# Minibinder side chains at the surface of a ribonuclease P protein

The binder covers a surface of the ribonuclease P protein component from the PVC group that runs from an N-terminal helix, across several strands, to a lysine-rich loop. Aromatic and aliphatic side chains lie here among many basic ones. All structures and binding outcomes below are computational predictions, not measurements.

Target sequence: MSTRLPGAKYRSVFDSGRVLKGRLMSAWVVRKPDAGRQAGVVVSKKSFHDAVDRNRAKRIMREAFRLSVDQVPGDSDWVLVGRSSLRGKKVADVAAELRWMCGRC

Starting design, an 83-residue minibinder: QLDLLDFDFDLEEIAGNRAAAQAILGKVFSAVVNYMAGAGGPEEDEELLEEMQKSFRRFLKKLEKRFSKKRIDEMLERVAEEQ

Binder helix 2 lies against the target's W28, V42 and S44, helix 3 follows the target from F14 to K21, and helix 4 covers the target's G7, A8, Y10 and R11. Each trial changes the binder and is compared with the working design, the best one so far.

## Trial 1

Together, M36R, E43D, E44D and R57Y sharply decrease predicted affinity, and the variant has no reliable docked position. Binder M36 originally packs against target V19, S26, W28 and V81, a largely nonpolar site that probably suits arginine poorly. Binder R57 hydrogen-bonds to the target backbone at F14, D15 and G17, a pattern tyrosine is unlikely to reproduce. Either change could be responsible, while the two glutamates only graze target K21.

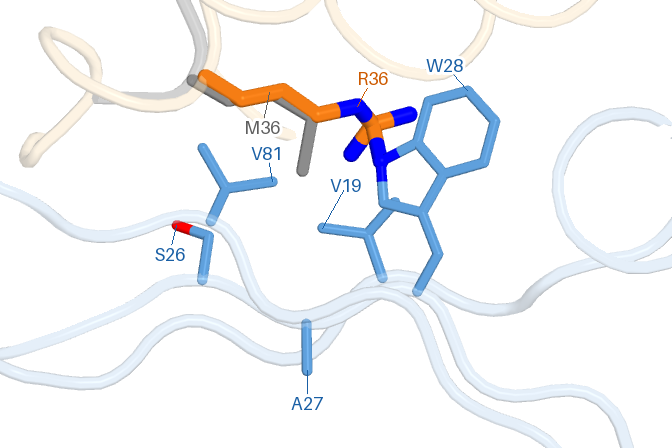
M36R beside target V19, S26, W28 and V81, with the old side chain gray, the new one orange and target residues blue. The close-ups each come from a single predicted structure, whose polar contacts are dashed; some don't hold up in repeat predictions, and the text doesn't count them.

## Trial 2

E64K leaves predicted affinity about the same and is not kept. The glutamate forms a salt bridge with target R11 but lies near the like charge of target D15. Lysine reverses this, pairing with D15 while sitting close to R11, so the effects plausibly cancel.

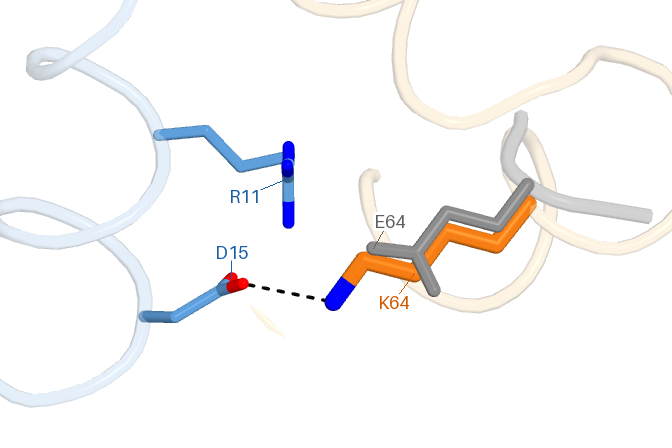
E64K with target R11 and D15.

## Trial 3

E82Y is expected to hurt binding. The glutamate only brushes target K45, and tyrosine finds no steady partner. Losing a negative charge near a basic surface might matter, but the contacts offer no clear explanation.

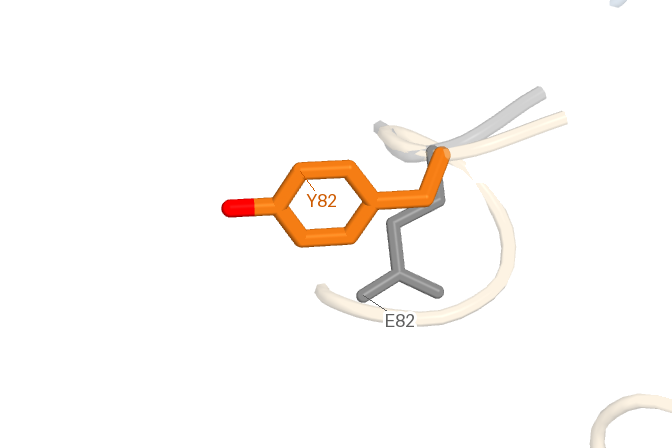
E82Y, with no target residue close enough to be drawn.

## Trial 4

With A80V, predicted affinity increases greatly, and this variant becomes the working design. Alanine packs only on target Y10, whereas valine also reaches target F14 and V42. Its extra methyl groups appear to fill a hydrophobic gap. Elsewhere, binder L76 gains contact with target Y10, and binder M36 with target A27.

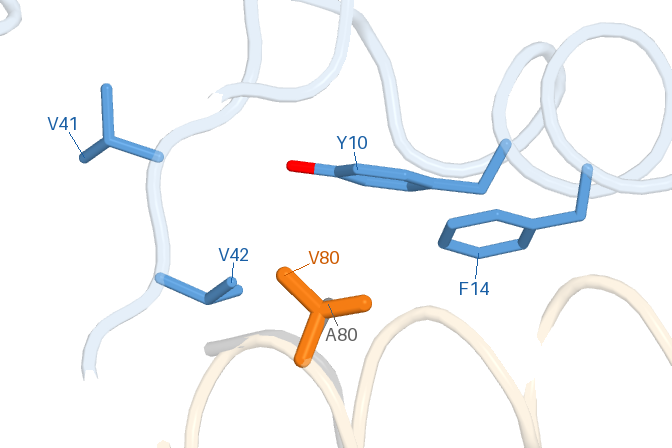
A80V among target Y10, F14, V41 and V42.

## Trial 5

The combination of V32I, N34M, I72A and E82R has little effect on predicted affinity and is set aside. Binder I32 packs on target W28 as valine does. Binder M34 retains packing on target K46 but gives up the asparagine's hydrogen bond to target S44. Positions 72 and 82 lose only marginal contacts. Packing gained on target Y10 and R11 may offset that lost on target V19, K21 and A27.

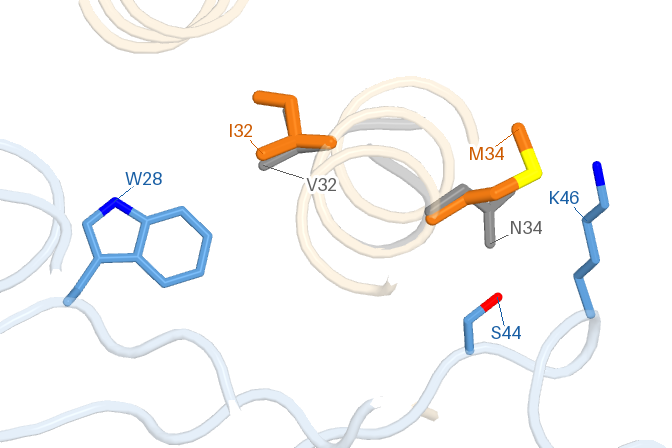
N34M and V32I with target W28, S44 and K46.

## Trial 6

M36I, E46Q, L60I and I72T are jointly predicted to destabilize the complex. Isoleucine at 36 keeps target W28 and V81 but no longer packs on target V19, S26 or A27, suggesting that methionine's longer, flexible chain fits better. Binder I60 gains packing on target R11, while positions 46 and 72 stay peripheral. Binder R57 also loses its bond to target G17, and no single change can be blamed.

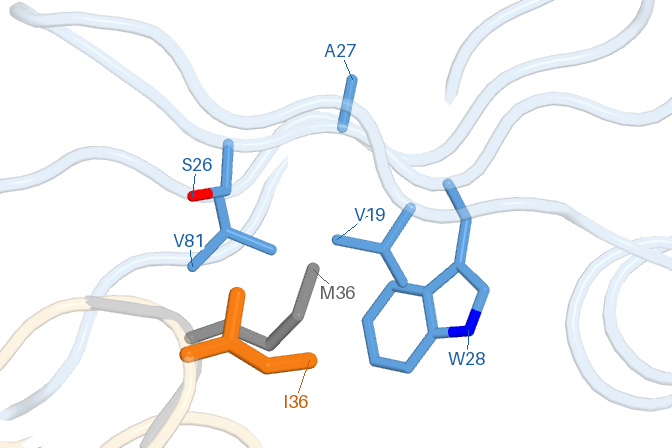
M36I with target V19, S26, A27, W28 and V81.

## Trial 7

Predicted affinity holds steady with Q83N, so the working design stays. Both amides pack on target V42 and hydrogen-bond to target K58 through the binder backbone. Asparagine adds a backbone-to-backbone bond with target V43, without evident benefit.

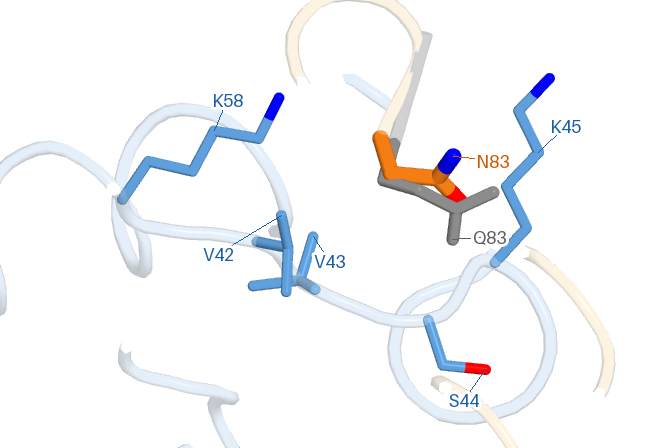
Q83N near target V42, V43 and K58.

## Trial 8

Combining G40E, F56Y, D73L and E82D is expected to hurt severely, and no dependable binding arrangement emerges. Leucine cannot replace the salt bridge from binder D73 to target R11. Tyrosine brings a hydroxyl to the nonpolar contact between binder F56 and target F14, and replacing binder G40 may strain its loop. Position 82 has little contact to lose. These possible causes remain unseparated.

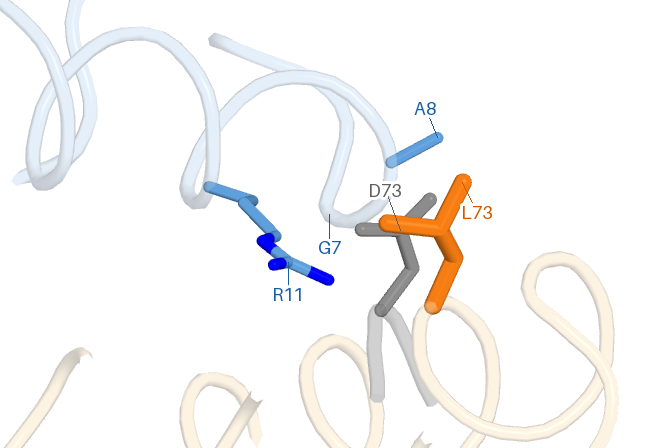
D73L beside target G7, A8 and R11.

## Trial 9

K69L makes no appreciable difference to predicted affinity and is not adopted. Leucine keeps the lysine's packing on target R11 and removes a like-charge pairing, while binder V80 loses contact with target V42. That charge repulsion may therefore cost little.

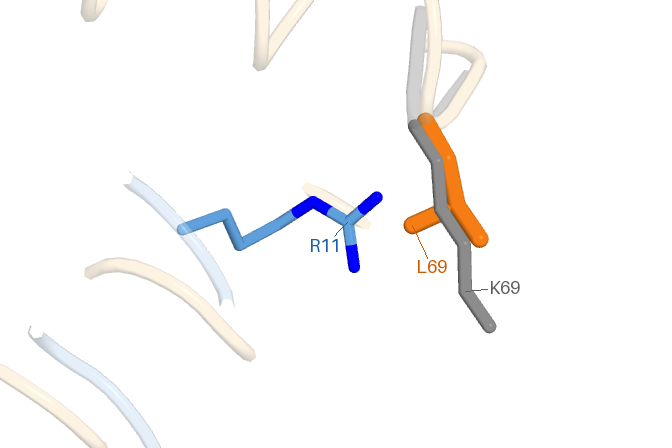
K69L next to target R11.

## Trial 10

Predicted affinity falls steeply with L60R, E64K, E77N and V80I. Binder R60, replacing a leucine that skims target F14, forms a salt bridge with target D15, while binder K64 has no steady partner. Binder N77 adds a hydrogen bond to the backbone of target G7. Binder I80 packs on target Y10 and F14 but not V42. The binder's R57 loses its bond to target G17, and its D73 leaves target A8. The larger side chains may shift the helices, though the contacts do not single out a cause.

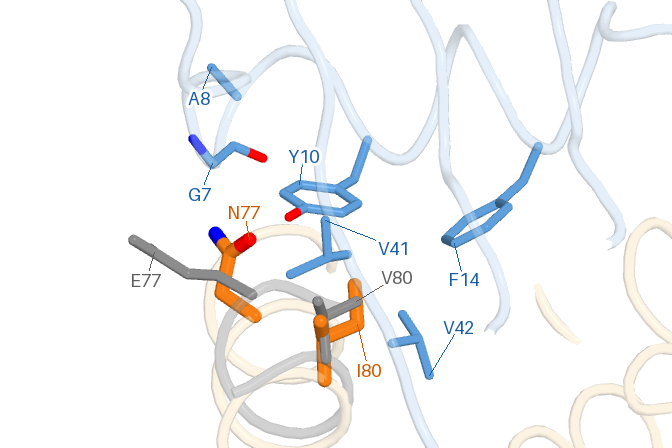
V80I and E77N with target G7, Y10, F14 and V42.

## Trial 11

A37L decreases predicted affinity. Alanine sits lightly against target S44, S47, V81, G82 and R83. Leucine packs on target V81 and R83 and gains a backbone hydrogen bond to the latter, but binder V33 and N34 lose target S44, and binder R57 loses its bond to target G17. The added bulk probably pushes helix 2 out of place.

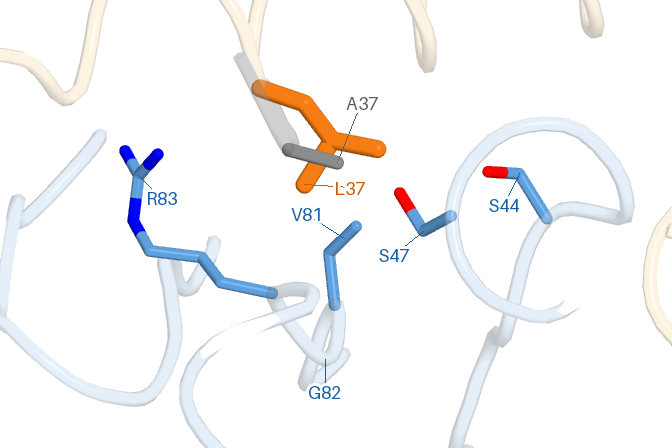
A37L among target S44, S47, V81, G82 and R83.

## Trial 12

V33I, Q53N, E64K and Q83N together are predicted to stabilize the complex, and all are carried into the working design. Isoleucine at 33 extends valine's packing on target V42 and S44 to target W28 and V81. Asparagine at 53 keeps the glutamine's contacts with target G17 and V19 and adds a hydrogen bond to target W28. Binder K64 pairs with target D15, and binder N83 bonds to the backbone of target V43, although binder V80 loses target V42.

E64K and Q83N are each neutral alone in earlier designs. This points toward positions 33 and 53, but neither is tested separately.

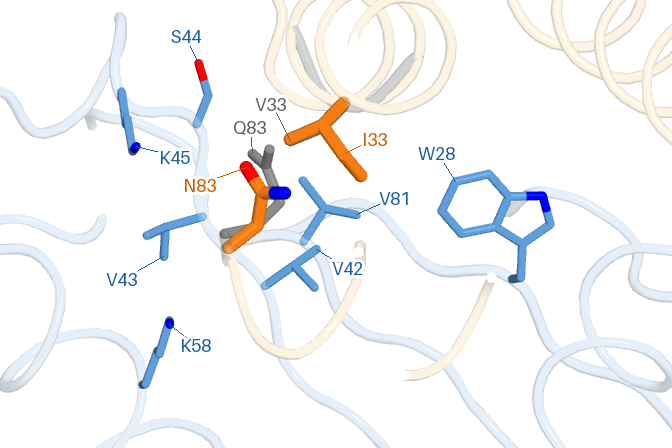
V33I and Q83N with target W28, V42, V43, K58 and V81.

## Trial 13

D45W, K69D, I72Y and N83F cause a large drop in predicted affinity, leaving the binder's placement uncertain. Before the changes, binder K69 and I72 pack on target R11, binder N83 sits against target V42, V43 and K58, and binder D45 grazes target K21. The new aromatic rings may crowd these edges, but their individual effects are unknown.

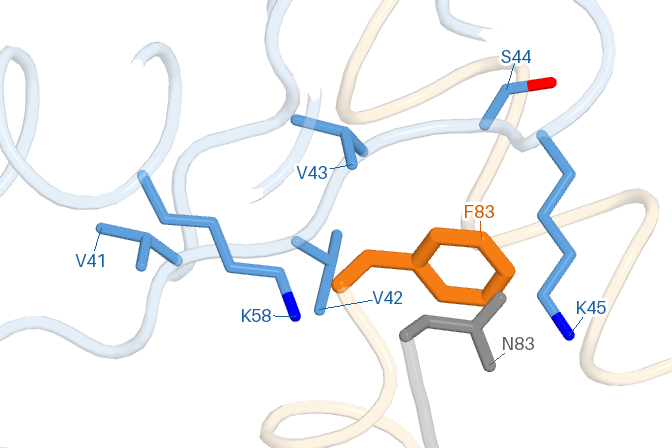
N83F laid onto the working design's pose, near target V42, V43 and K58.

## Trial 14

F29Y, I33Y, E44Q and R57L are predicted to destabilize the complex greatly, with no trustworthy pose. Tyrosines add bulk and polarity where binder F29 packs on target F14 and V42, and binder I33 on target W28, V42, S44 and V81. Glutamine cannot form the salt bridge that binder E44 now makes with target R83. Leucine cannot supply the hydrogen bonds from binder R57 to the target backbone between F14 and G17. Any of these could contribute.

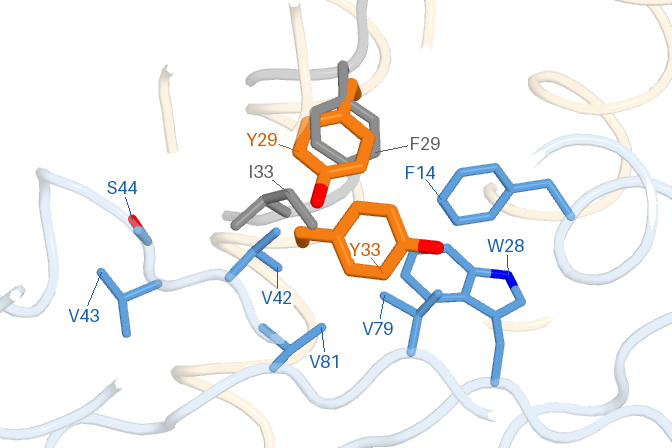
I33Y and F29Y laid onto the working design's pose, with target F14, W28, V42 and V81.

## Trial 15

The set K69D, D73H, L76F and N83Y is expected to hurt. The salt bridge to target R11 moves from binder position 73 to 69, while binder H73 bonds to the backbone of target A8. Binder F76 lacks leucine's packing on target Y10, and binder Y83 lacks the backbone bond to target V43. The binder's F29 also loses target V42, and its V80 loses target F14. Poorer hydrophobic packing is a plausible cause, though no change is isolated.

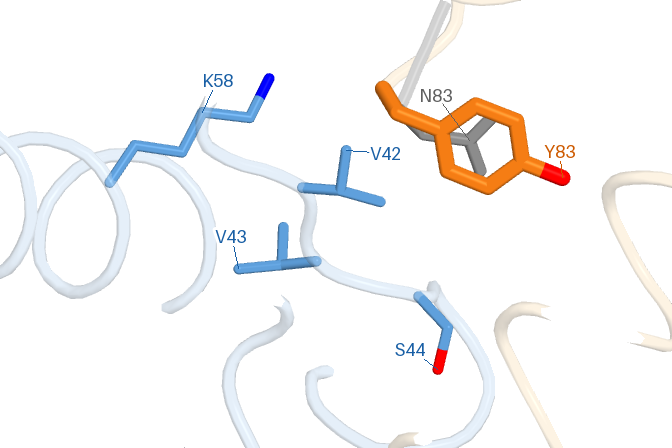
N83Y with target V42, V43, S44 and K58.

## Trial 16

D8A leaves predicted affinity essentially unchanged and is not retained. Neither side chain at this helix 1 position makes steady contact with the target, which fits the outcome.

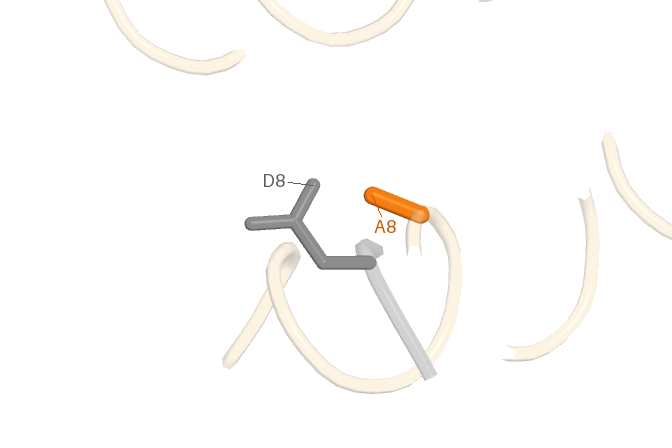
D8A, with no target residue near enough to show.

## Trial 17

I24L is predicted to be neutral, and the working design stands. Neither residue steadily touches the target. Binder I33 nevertheless loses packing on target W28, V42 and V81, a reason for caution in crediting those particular contacts.

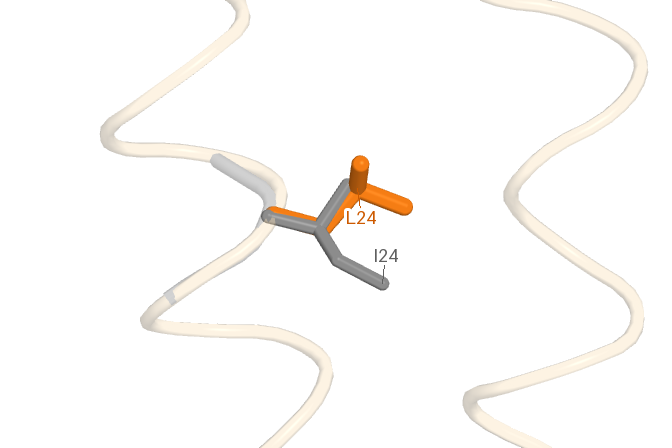
I24L, with no target residue within drawing range.

## Trial 18

With E44Q, E50A, D73P and V80A, predicted affinity decreases drastically and no convincing complex forms. The changes remove the acids that pair with target R83 and R11, along with the glutamate at 50 that bonds to the backbone of target V19. Proline may also distort helix 4. V80A reverses the change favored in trial 4 and probably accounts for part of the loss.

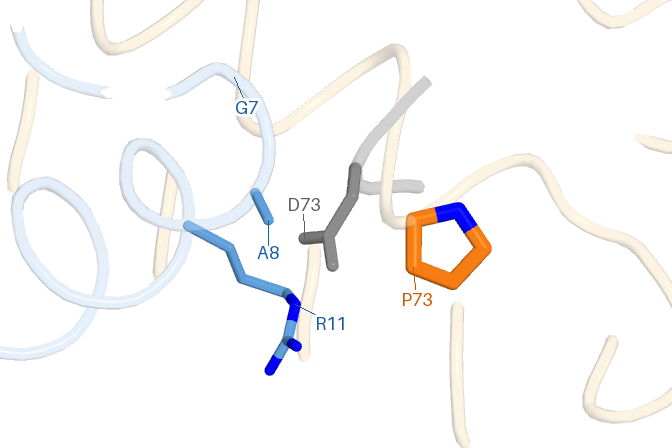
D73P laid onto the working design's pose, beside target G7, A8 and R11.

## What the predictions favor

The best design overall comes from trial 12 and carries V33I, Q53N, E64K, A80V and Q83N. Its predicted affinity is far higher than that of the starting design, and its interface is modelled with confidence.

Final design: QLDLLDFDFDLEEIAGNRAAAQAILGKVFSAVINYMAGAGGPEEDEELLEEMNKSFRRFLKKLKKRFSKKRIDEMLERVVEEN

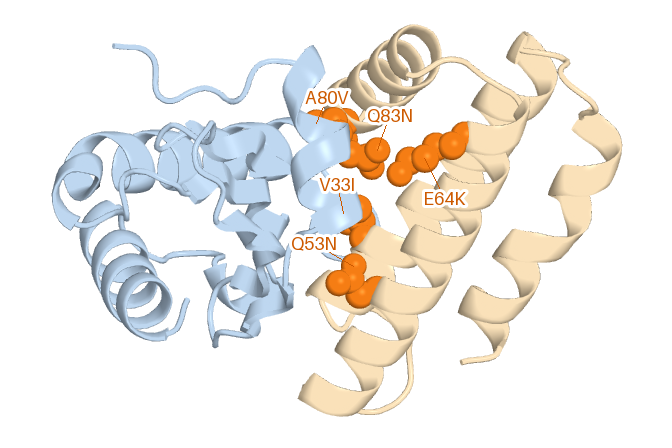
The final complex, with the target pale blue, the binder pale orange and side chains that differ from the start as orange spheres.

The predictions favor closely fitted nonpolar side chains over the target's Y10, F14, W28, V42 and V81. The clearest evidence is for valine at binder position 80. Binder F29, V32, I33, M36, F56 and L76 complete this packing, although their roles are inferred from contacts and combined changes.

Around that core, the favored design offers polar partners: arginine at 57 for the target backbone from F14 to G17, asparagine at 53 for target G17 and W28, and acids at 73 and 44 for target R11 and R83. Binder positions 8, 24, 64, 69 and 83 tolerate the single changes tried.

The predictions argue against leucine in place of the small alanine at 37, and against tyrosine at 82. More tentatively, they disfavor combinations that bring charges or larger aromatic groups into the packed core, or that remove binder R57 or D73. A new contact is not enough if it displaces those already in place.